# A nanobody against ribosomal protein S17

Let's begin with a lysine. It sat on a helix of our target, the 30S ribosomal protein S17 from a Thermoproteota archaeon, and the starting nanobody met it with a salt bridge, a hydrogen bond and hydrophobic packing all at once.

Here is the target: MSSAERPKYEVKVIRLERAVRTRKEVKEKVKEMLGSSVVRKFSKDAVDCPVLGKRVSFVECYVCPNFIRRFKGVVHCRGEPISSSEE

And the starting nanobody: EVQLVESGGGVVQPGGSLRLSCAASGFSFSLNIAYWYRQAAGIERELIASIFHDDFIKYADSVKGRFTISRDNSENTMYLQMNSLRAEDTGLYYCVKLEGGYYGGYSLRDVWGQGTLVTVSS

Structure prediction before any mutation:
Amino acid sequence: MSSAERPKYEVKVIRLERAVRTRKEVKEKVKEMLGSSVVRKFSKDAVDCPVLGKRVSFVECYVCPNFIRRFKGVVHCRGEPISSSEE
Amino acid sequence: EVQLVESGGGVVQPGGSLRLSCAASGFSFSLNIAYWYRQAAGIERELIASIFHDDFIKYADSVKGRFTISRDNSENTMYLQMNSLRAEDTGLYYCVKLEGGYYGGYSLRDVWGQGTLVTVSS
């Protein structure tokens, strides 16, 4: 059965006044893959992540395995538990 | 447990075409963020194409207009169509997938295939 993947969560993207903290390793990976302008464009976007129970930058959310899509300011999220089995 | 297997490499004349495939397997596998690197002998690896969620795609300037990345989610396979090949495209081509996720600051992890050799003769 082929179908558009259904999200468990729909999470509003929040535009903040200041850049949201994003881990250096994540910024470097997105910069390598998509370019520095993408990191800068979304640097003030955040989501209140229901899986982690905390606010994270959109850039971090974008590389998460749970990310499905962003549409009209809303992130569609798979909501699967995030494993800590790797360091 | 997650494994990537590249295929489709070979010997081709300048101006020719090849299509590389990357088949993915694993119990939690997804090709939602994946890319191709290449490496010629004696130089560092070059990221040449990336494909992300919602089919956002980025190419290195060195291959833009000649190479096309695509994905077939029903087959769990990513492709690289390489046209107008040049001698400088010779190298080992790797399929790479971003594995893992955000959890309390844990690092992202790349999973690499073994590579498939592309030789552009002359």
């Amino acid at each position: 059965m082929s179908s558009a993947e259904r999200p468990k969560y729909e999470v509003k993207v929040i535009r903040l006044e200041r850049a949201v903290r994003t881990r250096k390793e994540v910024k470097e990976k997105v910069k390598e893959m998509l370019g520095s302008s993408v990191v800068r464009k979304f640097s003030k976007d955040a989501v209140d992540c229901p899986v982690l129970g905390k606010r994270v930058s959109f850039v971090e959310c974008y590389v998460c395995p749970n990310f499905i899509r962003r549409f009209k300011g809303v992130v569609h999220c798979r909501g699967e538990p995030i494993s800590s089995s790797e360091e | 447990e997650v494994q990537l297997v590249e295929s489709g490499g070979g010997v081709v004349q300048p101006g020719g075409s090849l299509r590389l495939s990357c088949a993915a397997s694993g119990f939690s596998f997804s090709l939602n963020i994946a890319y191709w690197y290449r490496q010629a002998a004696g130089i560092e690896r070059e990221l040449i194409a990336s494909i992300f969620h919602d089919d956002f795609i980025k190419y290195a300037d060195s291959v833009k207009g000649r190479f096309t990345i695509s994905r077939d989610n029903s087959e769990n396979t990513m492709y690289l169509q390489m046209n107008s090949l040049r001698a400088e495209d010779t190298g080992l081509y790797y399929c790479v997938k971003l594995e893992g996720g955000y959890y309390g600051g844990y690092s992202l992890r790349d999973v690499w295939g073994q590579g498939t050799l592309v030789t552009v003769s002359s």

All structures and binding outcomes were computed, not measured. Numbering runs sequentially along each chain, with no antibody scheme.

That lysine was the target's K29, held by the binder's D110, Y35, L98 and L108. Beside it, the target's M33, L34, Y62 and V63 offered a hydrophobic patch. Each mutant was built on the best design so far, the current lead, and compared with it.

## CDR3, from the helices to the target's tail

The first mutation was L108→V, in CDR3. The leucine lay against the target's V26, K29 and V63, its backbone hydrogen-bonded to E25. This mutant came in as a predicted improvement and became the current lead. Valine packed against all of those residues, though without the hydrogen bond. The pose shifted, and the binder's Y37 gained a hydrogen bond to target K29, so the shorter side chain may have allowed better seating.

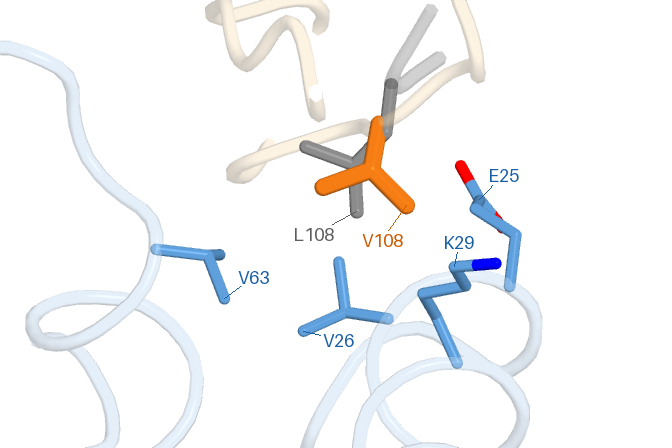
L108→V, with the old side chain in gray, the new in orange, and target E25, V26, K29 and V63 in blue. Throughout, dashed lines are the polar contacts of just the one model drawn; the text follows the consensus of the predictions, so the two can differ.

Next door, S107→Y replaced a serine that grazed the target's R23, E25 and V26. The predicted consequence was preserved binding, and the lead stood. Tyrosine only brushed E25 and V26, so its ring apparently found little to hold.

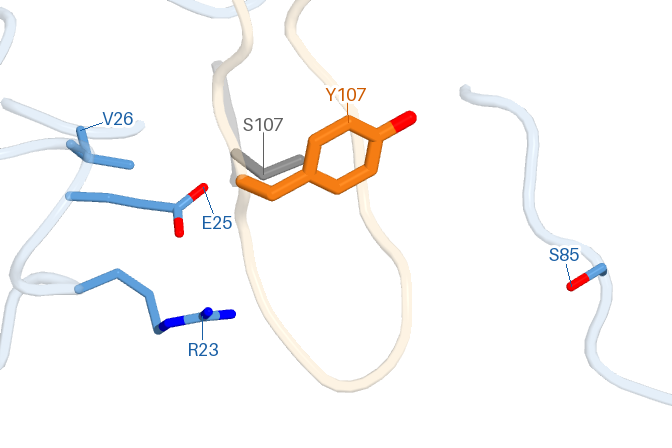
S107→Y beside target R23, E25, V26 and S85.

G100→A added a methyl group where glycine had skimmed the target's V63 and P65. In terms of modelled binding, this was an improvement, and it was carried forward. Alanine's contacts stayed light, extending to target C64 and S83, while the binder's Y102 settled against target K54. Perhaps the methyl steadied the loop or filled a small gap.

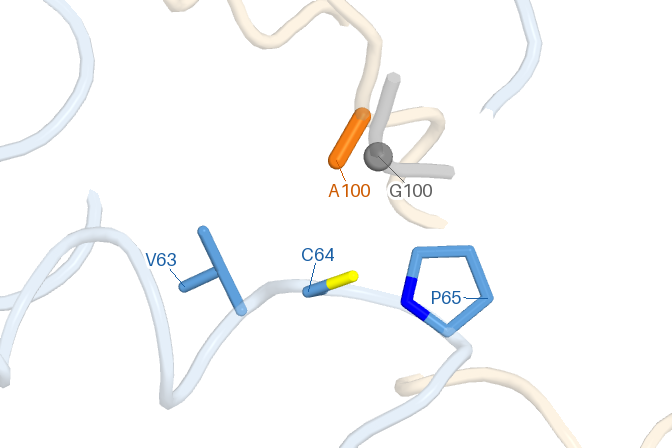
G100→A beside target V63, C64 and P65.

A100→Q then lengthened that lightly engaged side chain. It was flagged as probably looser than the current lead, and alanine stayed. Glutamine packed against the target's V63, C64 and P65 and hydrogen-bonded to the V63 backbone. But binder K58 left target L34, and binder Y103 left target S83, suggesting that the local gains had a price elsewhere.

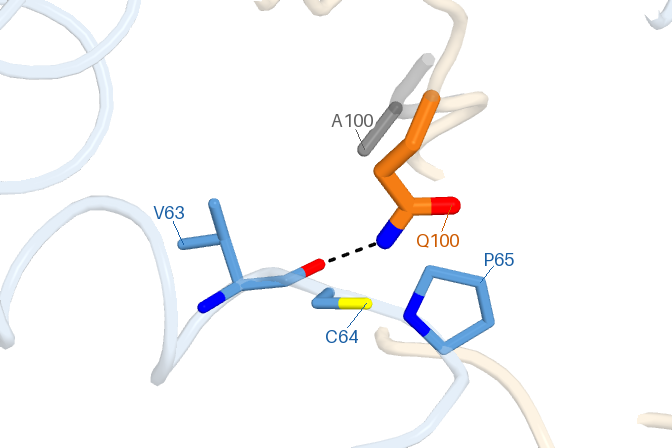
A100→Q with target V63, C64 and P65.

A100→R put a long, charged side chain in the same spot, by target V63 and P65. It registered as a large predicted regression. Arginine lay on P65 and hydrogen-bonded to its backbone, but the same K58 and Y103 contacts vanished from the binder. This position seemed to have room for a methyl and little more.

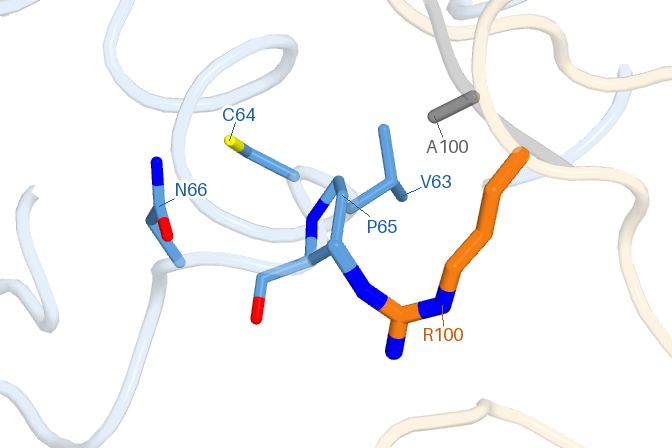
A100→R with target V63, C64, P65 and N66.

G104→Q changed a glycine whose backbone hydrogen-bonded to the target's E87. The computed consequence was greatly weakened binding. Glutamine rested on target S84 instead, and the binder's Y102 lost its hydrogen bonds to target K54 and S83. Glycine permits backbone shapes that other residues resist, and this loop may have needed one.

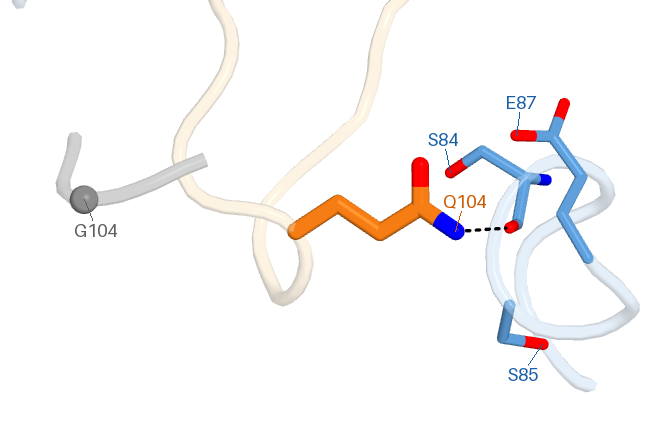
G104→Q near target S84, S85 and E87, with the old binder overlaid on the new pose.

## The hydrophobic patch

In CDR2, F52→V replaced a ring that covered the target's M33, L34 and Y62. For predicted binding, this was a step backward. Valine still reached L34 and Y62, but not M33. The binder's I33 picked up that methionine, yet this apparently could not replace the broad aromatic surface.

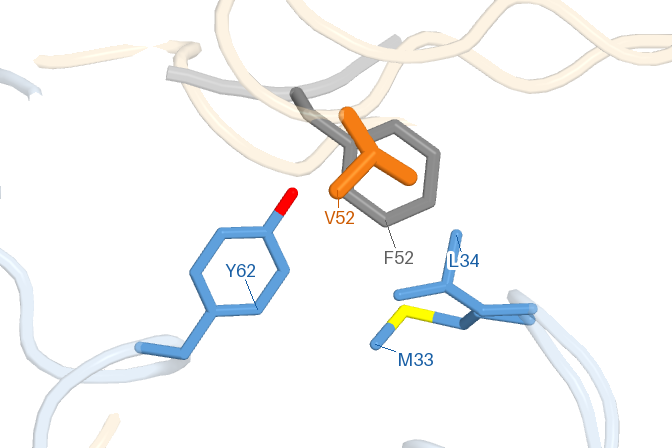
F52→V against target M33, L34 and Y62.

Back in CDR3, L98→W enlarged a leucine that rested on the target's K29 and V63. The prediction flagged it as probably far looser than the current lead. No reliable pose emerged, so we cannot say what tryptophan touched. Crowding at the centre of the interface was a plausible cause, but only a guess.

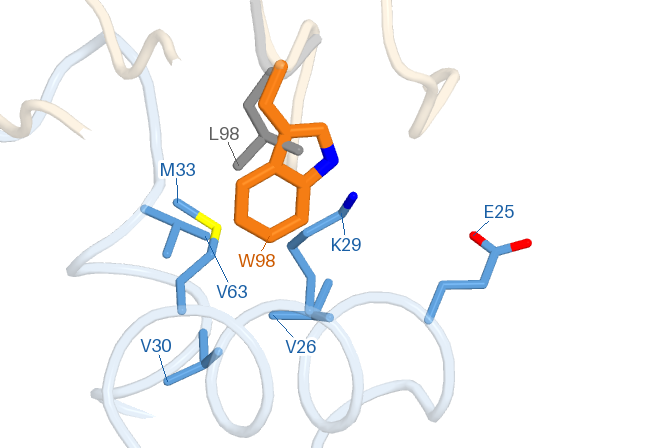
L98→W with target E25, V26, K29, V30, M33 and V63.

## The rim and the target's exposed backbone

In CDR1, S30→R changed a serine that just reached the target's R78. The mutant came in with no predicted change and was not kept. Arginine formed a salt bridge with target E5, but an exposed ion pair may barely repay the cost of shedding water.

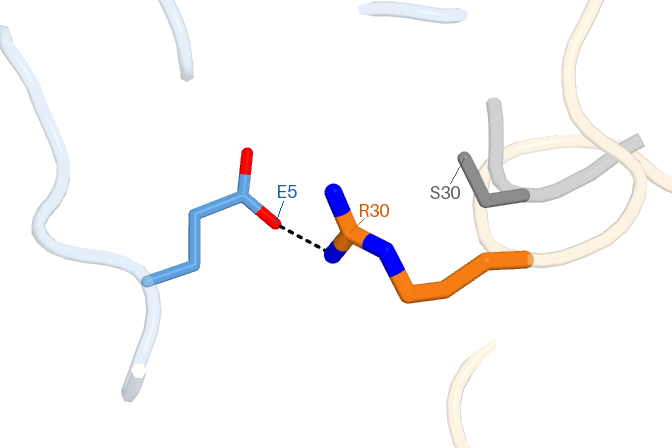
S30→R with target E5.

Y102→K altered a CDR3 tyrosine that lay on the target's L52 and K54, hydrogen-bonded to K54, and paired backbone to backbone with S83. The expected consequence was weakened binding. Lysine made only glancing contact with target S83, S85 and E87. It probably missed the ring's packing, and its charge would have been unwelcome beside K54.

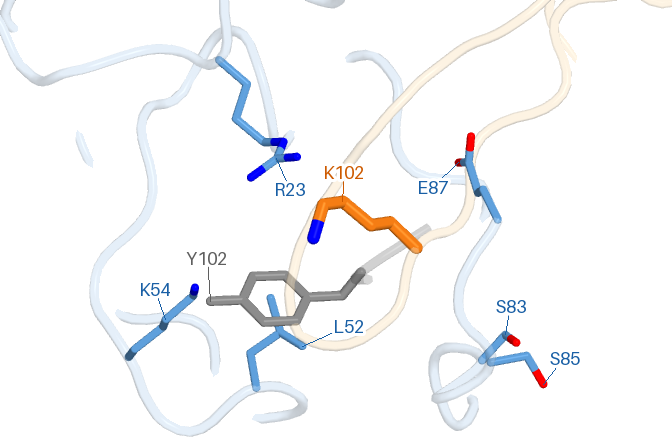
Y102→K among target R23, L52, K54, S83, S85 and E87.

In CDR2, H53→M replaced a histidine that hydrogen-bonded to the backbone of the target's Y62 and leaned on Y62 and F67. In terms of computed binding, this was a long step backward. The pose shifted, with methionine lying among target F42, F58, Y62 and R70, and binder Y35 lost hold of target K29. Although the methionine's backbone bonded to Y62, its side chain could not copy histidine's polar contact, which may have kept the binder in register.

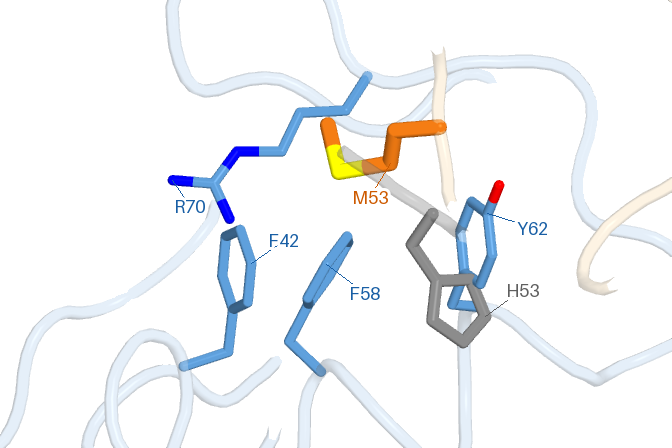
H53→M near target F42, F58, Y62 and R70, with the old binder overlaid on the new pose.

Returning to CDR1, L31→R changed a leucine that rested against the target's R78. It was flagged as probably tighter in the prediction and became the current lead. Arginine kept that packing and formed salt bridges with target E5 and E80. Those acidic partners presumably outweighed the repulsion from R78.

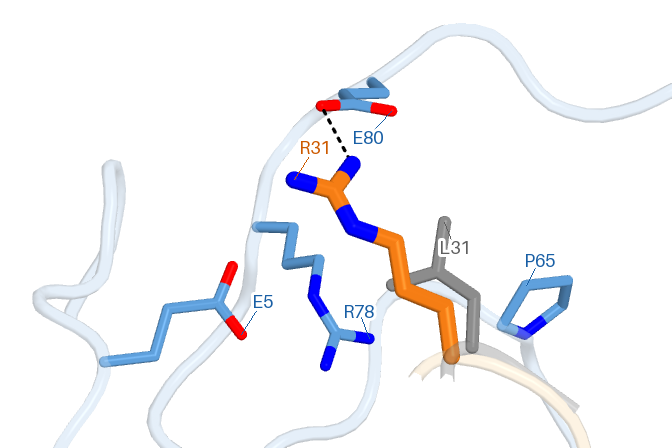
L31→R with target E5, P65, R78 and E80.

In CDR3, Y103→R replaced a tyrosine lying on the target's S84. It registered no predicted change, and tyrosine stayed. Arginine only skimmed target S85 and E86, and binder R31 lost its bridge to target E5. Neither the ring nor that bridge seemed essential, though new packing of binder Y106 on target V56 may have compensated.

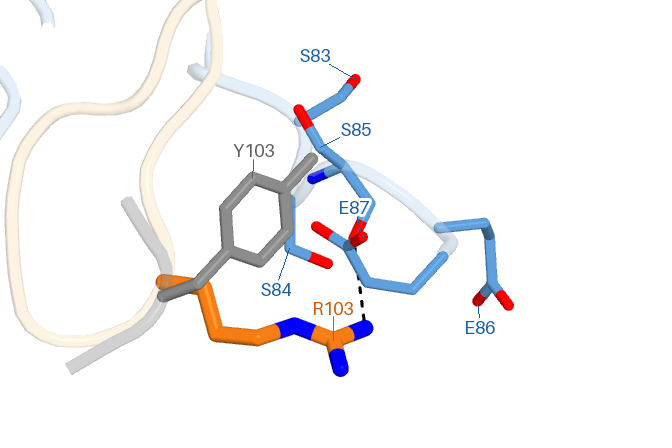
Y103→R along target residues S83 to E87.

## Around the lysine's helix

Y35→F removed the hydroxyl from a CDR1 tyrosine that hydrogen-bonded to the target's K29 and pressed against K29 and M33. The modelled consequence was preserved binding, so the lead was unchanged. Phenylalanine kept the packing without the hydrogen bond, which perhaps mattered little because K29 had other polar partners.

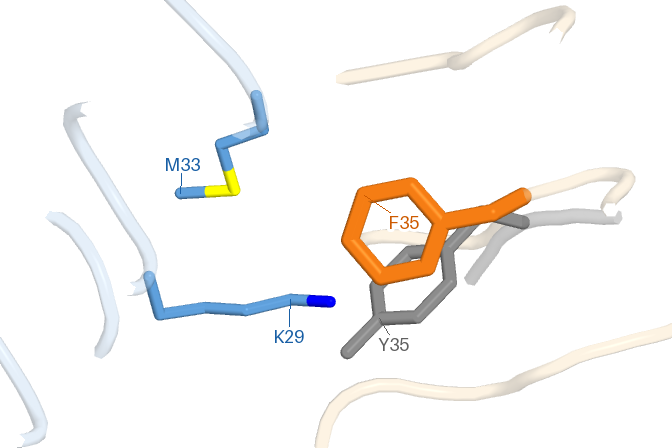
Y35→F with target K29 and M33.

V108→K brought a charge to CDR3 where valine nestled against the target's E25 and V26, its backbone by now hydrogen-bonded to E25. For predicted binding, this was a large step backward. The pose shifted, leaving lysine in faint contact with target E86 and E87, and binder Y35 and Y37 both lost contacts with target K29. A long cation probably could not fit this snug site near K29.

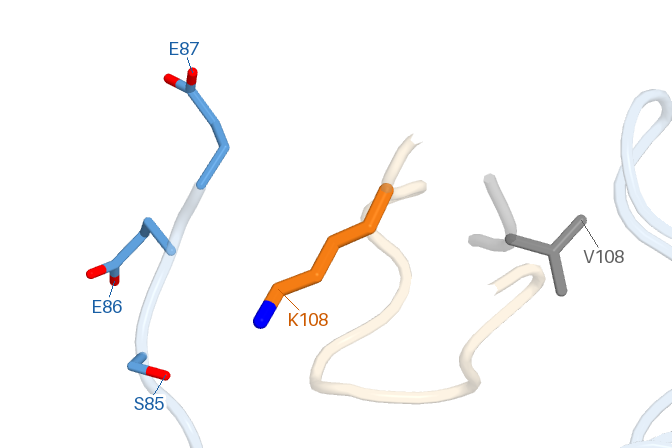
V108→K near target S85, E86 and E87, with the old binder overlaid on the new pose.

Y35→R replaced the tyrosine lying against target K29 and M33 with a positive side chain. It was predicted to be about indistinguishable from the current lead and was not adopted. Arginine still rested on M33, with its charge close to K29. A new salt bridge from binder D54 to target R69 may have offset the repulsion, but the contacts did not settle the matter.

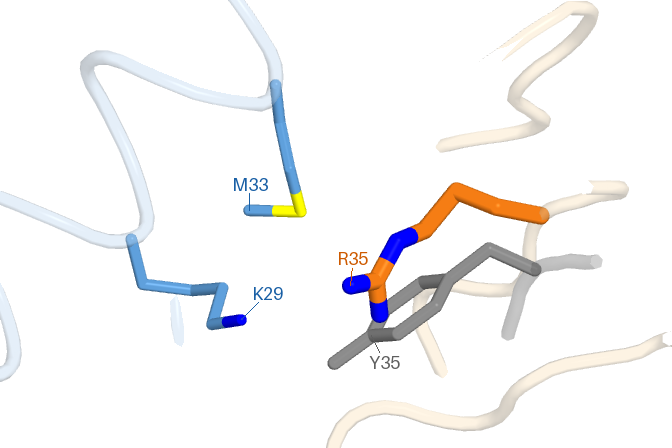
Y35→R with target K29 and M33.

## The interface as a whole

The best design carried L31→R/G100→A/L108→V. It was predicted to bind far better than the start, with moderate confidence in the modelled interface.

Here is its sequence: EVQLVESGGGVVQPGGSLRLSCAASGFSFSRNIAYWYRQAAGIERELIASIFHDDFIKYADSVKGRFTISRDNSENTMYLQMNSLRAEDTGLYYCVKLEAGYYGGYSVRDVWGQGTLVTVSS

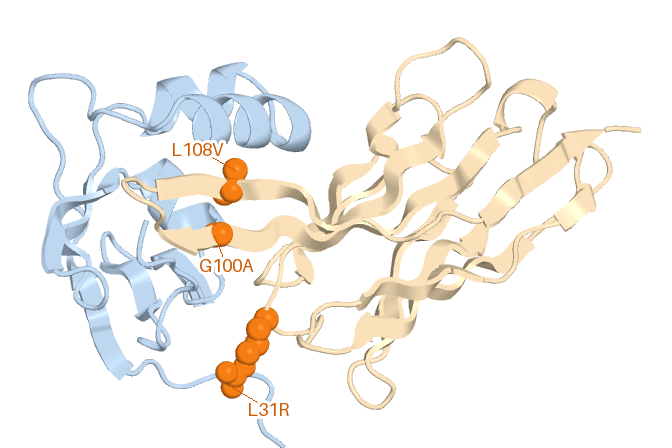
The final complex, with the target in pale blue, the binder in pale orange, and the side chains of L31→R/G100→A/L108→V as orange spheres.

So what did this target want? At the centre, the predictions favored compact hydrophobic side chains on the binder: valine at 108, alanine at 100, and leucine over tryptophan at 98. They favored phenylalanine at 52 across the hydrophobic patch, histidine at 53 against the backbone of target Y62, tyrosine at 102 on target L52 and K54, and glycine at 104. At the rim, arginine helped at 31, within reach of target E80, but made no clear difference at 30 or 103.

The binder's Y37 and D110 gave our lysine polar partners, though neither was mutated, while positions 35 and 107 tolerated what was tried. The predictions argued against bulk at 98 or 100, lysine at 102 or 108, and giving up the binder's F52, H53 or G104, even where a replacement made new contacts of its own.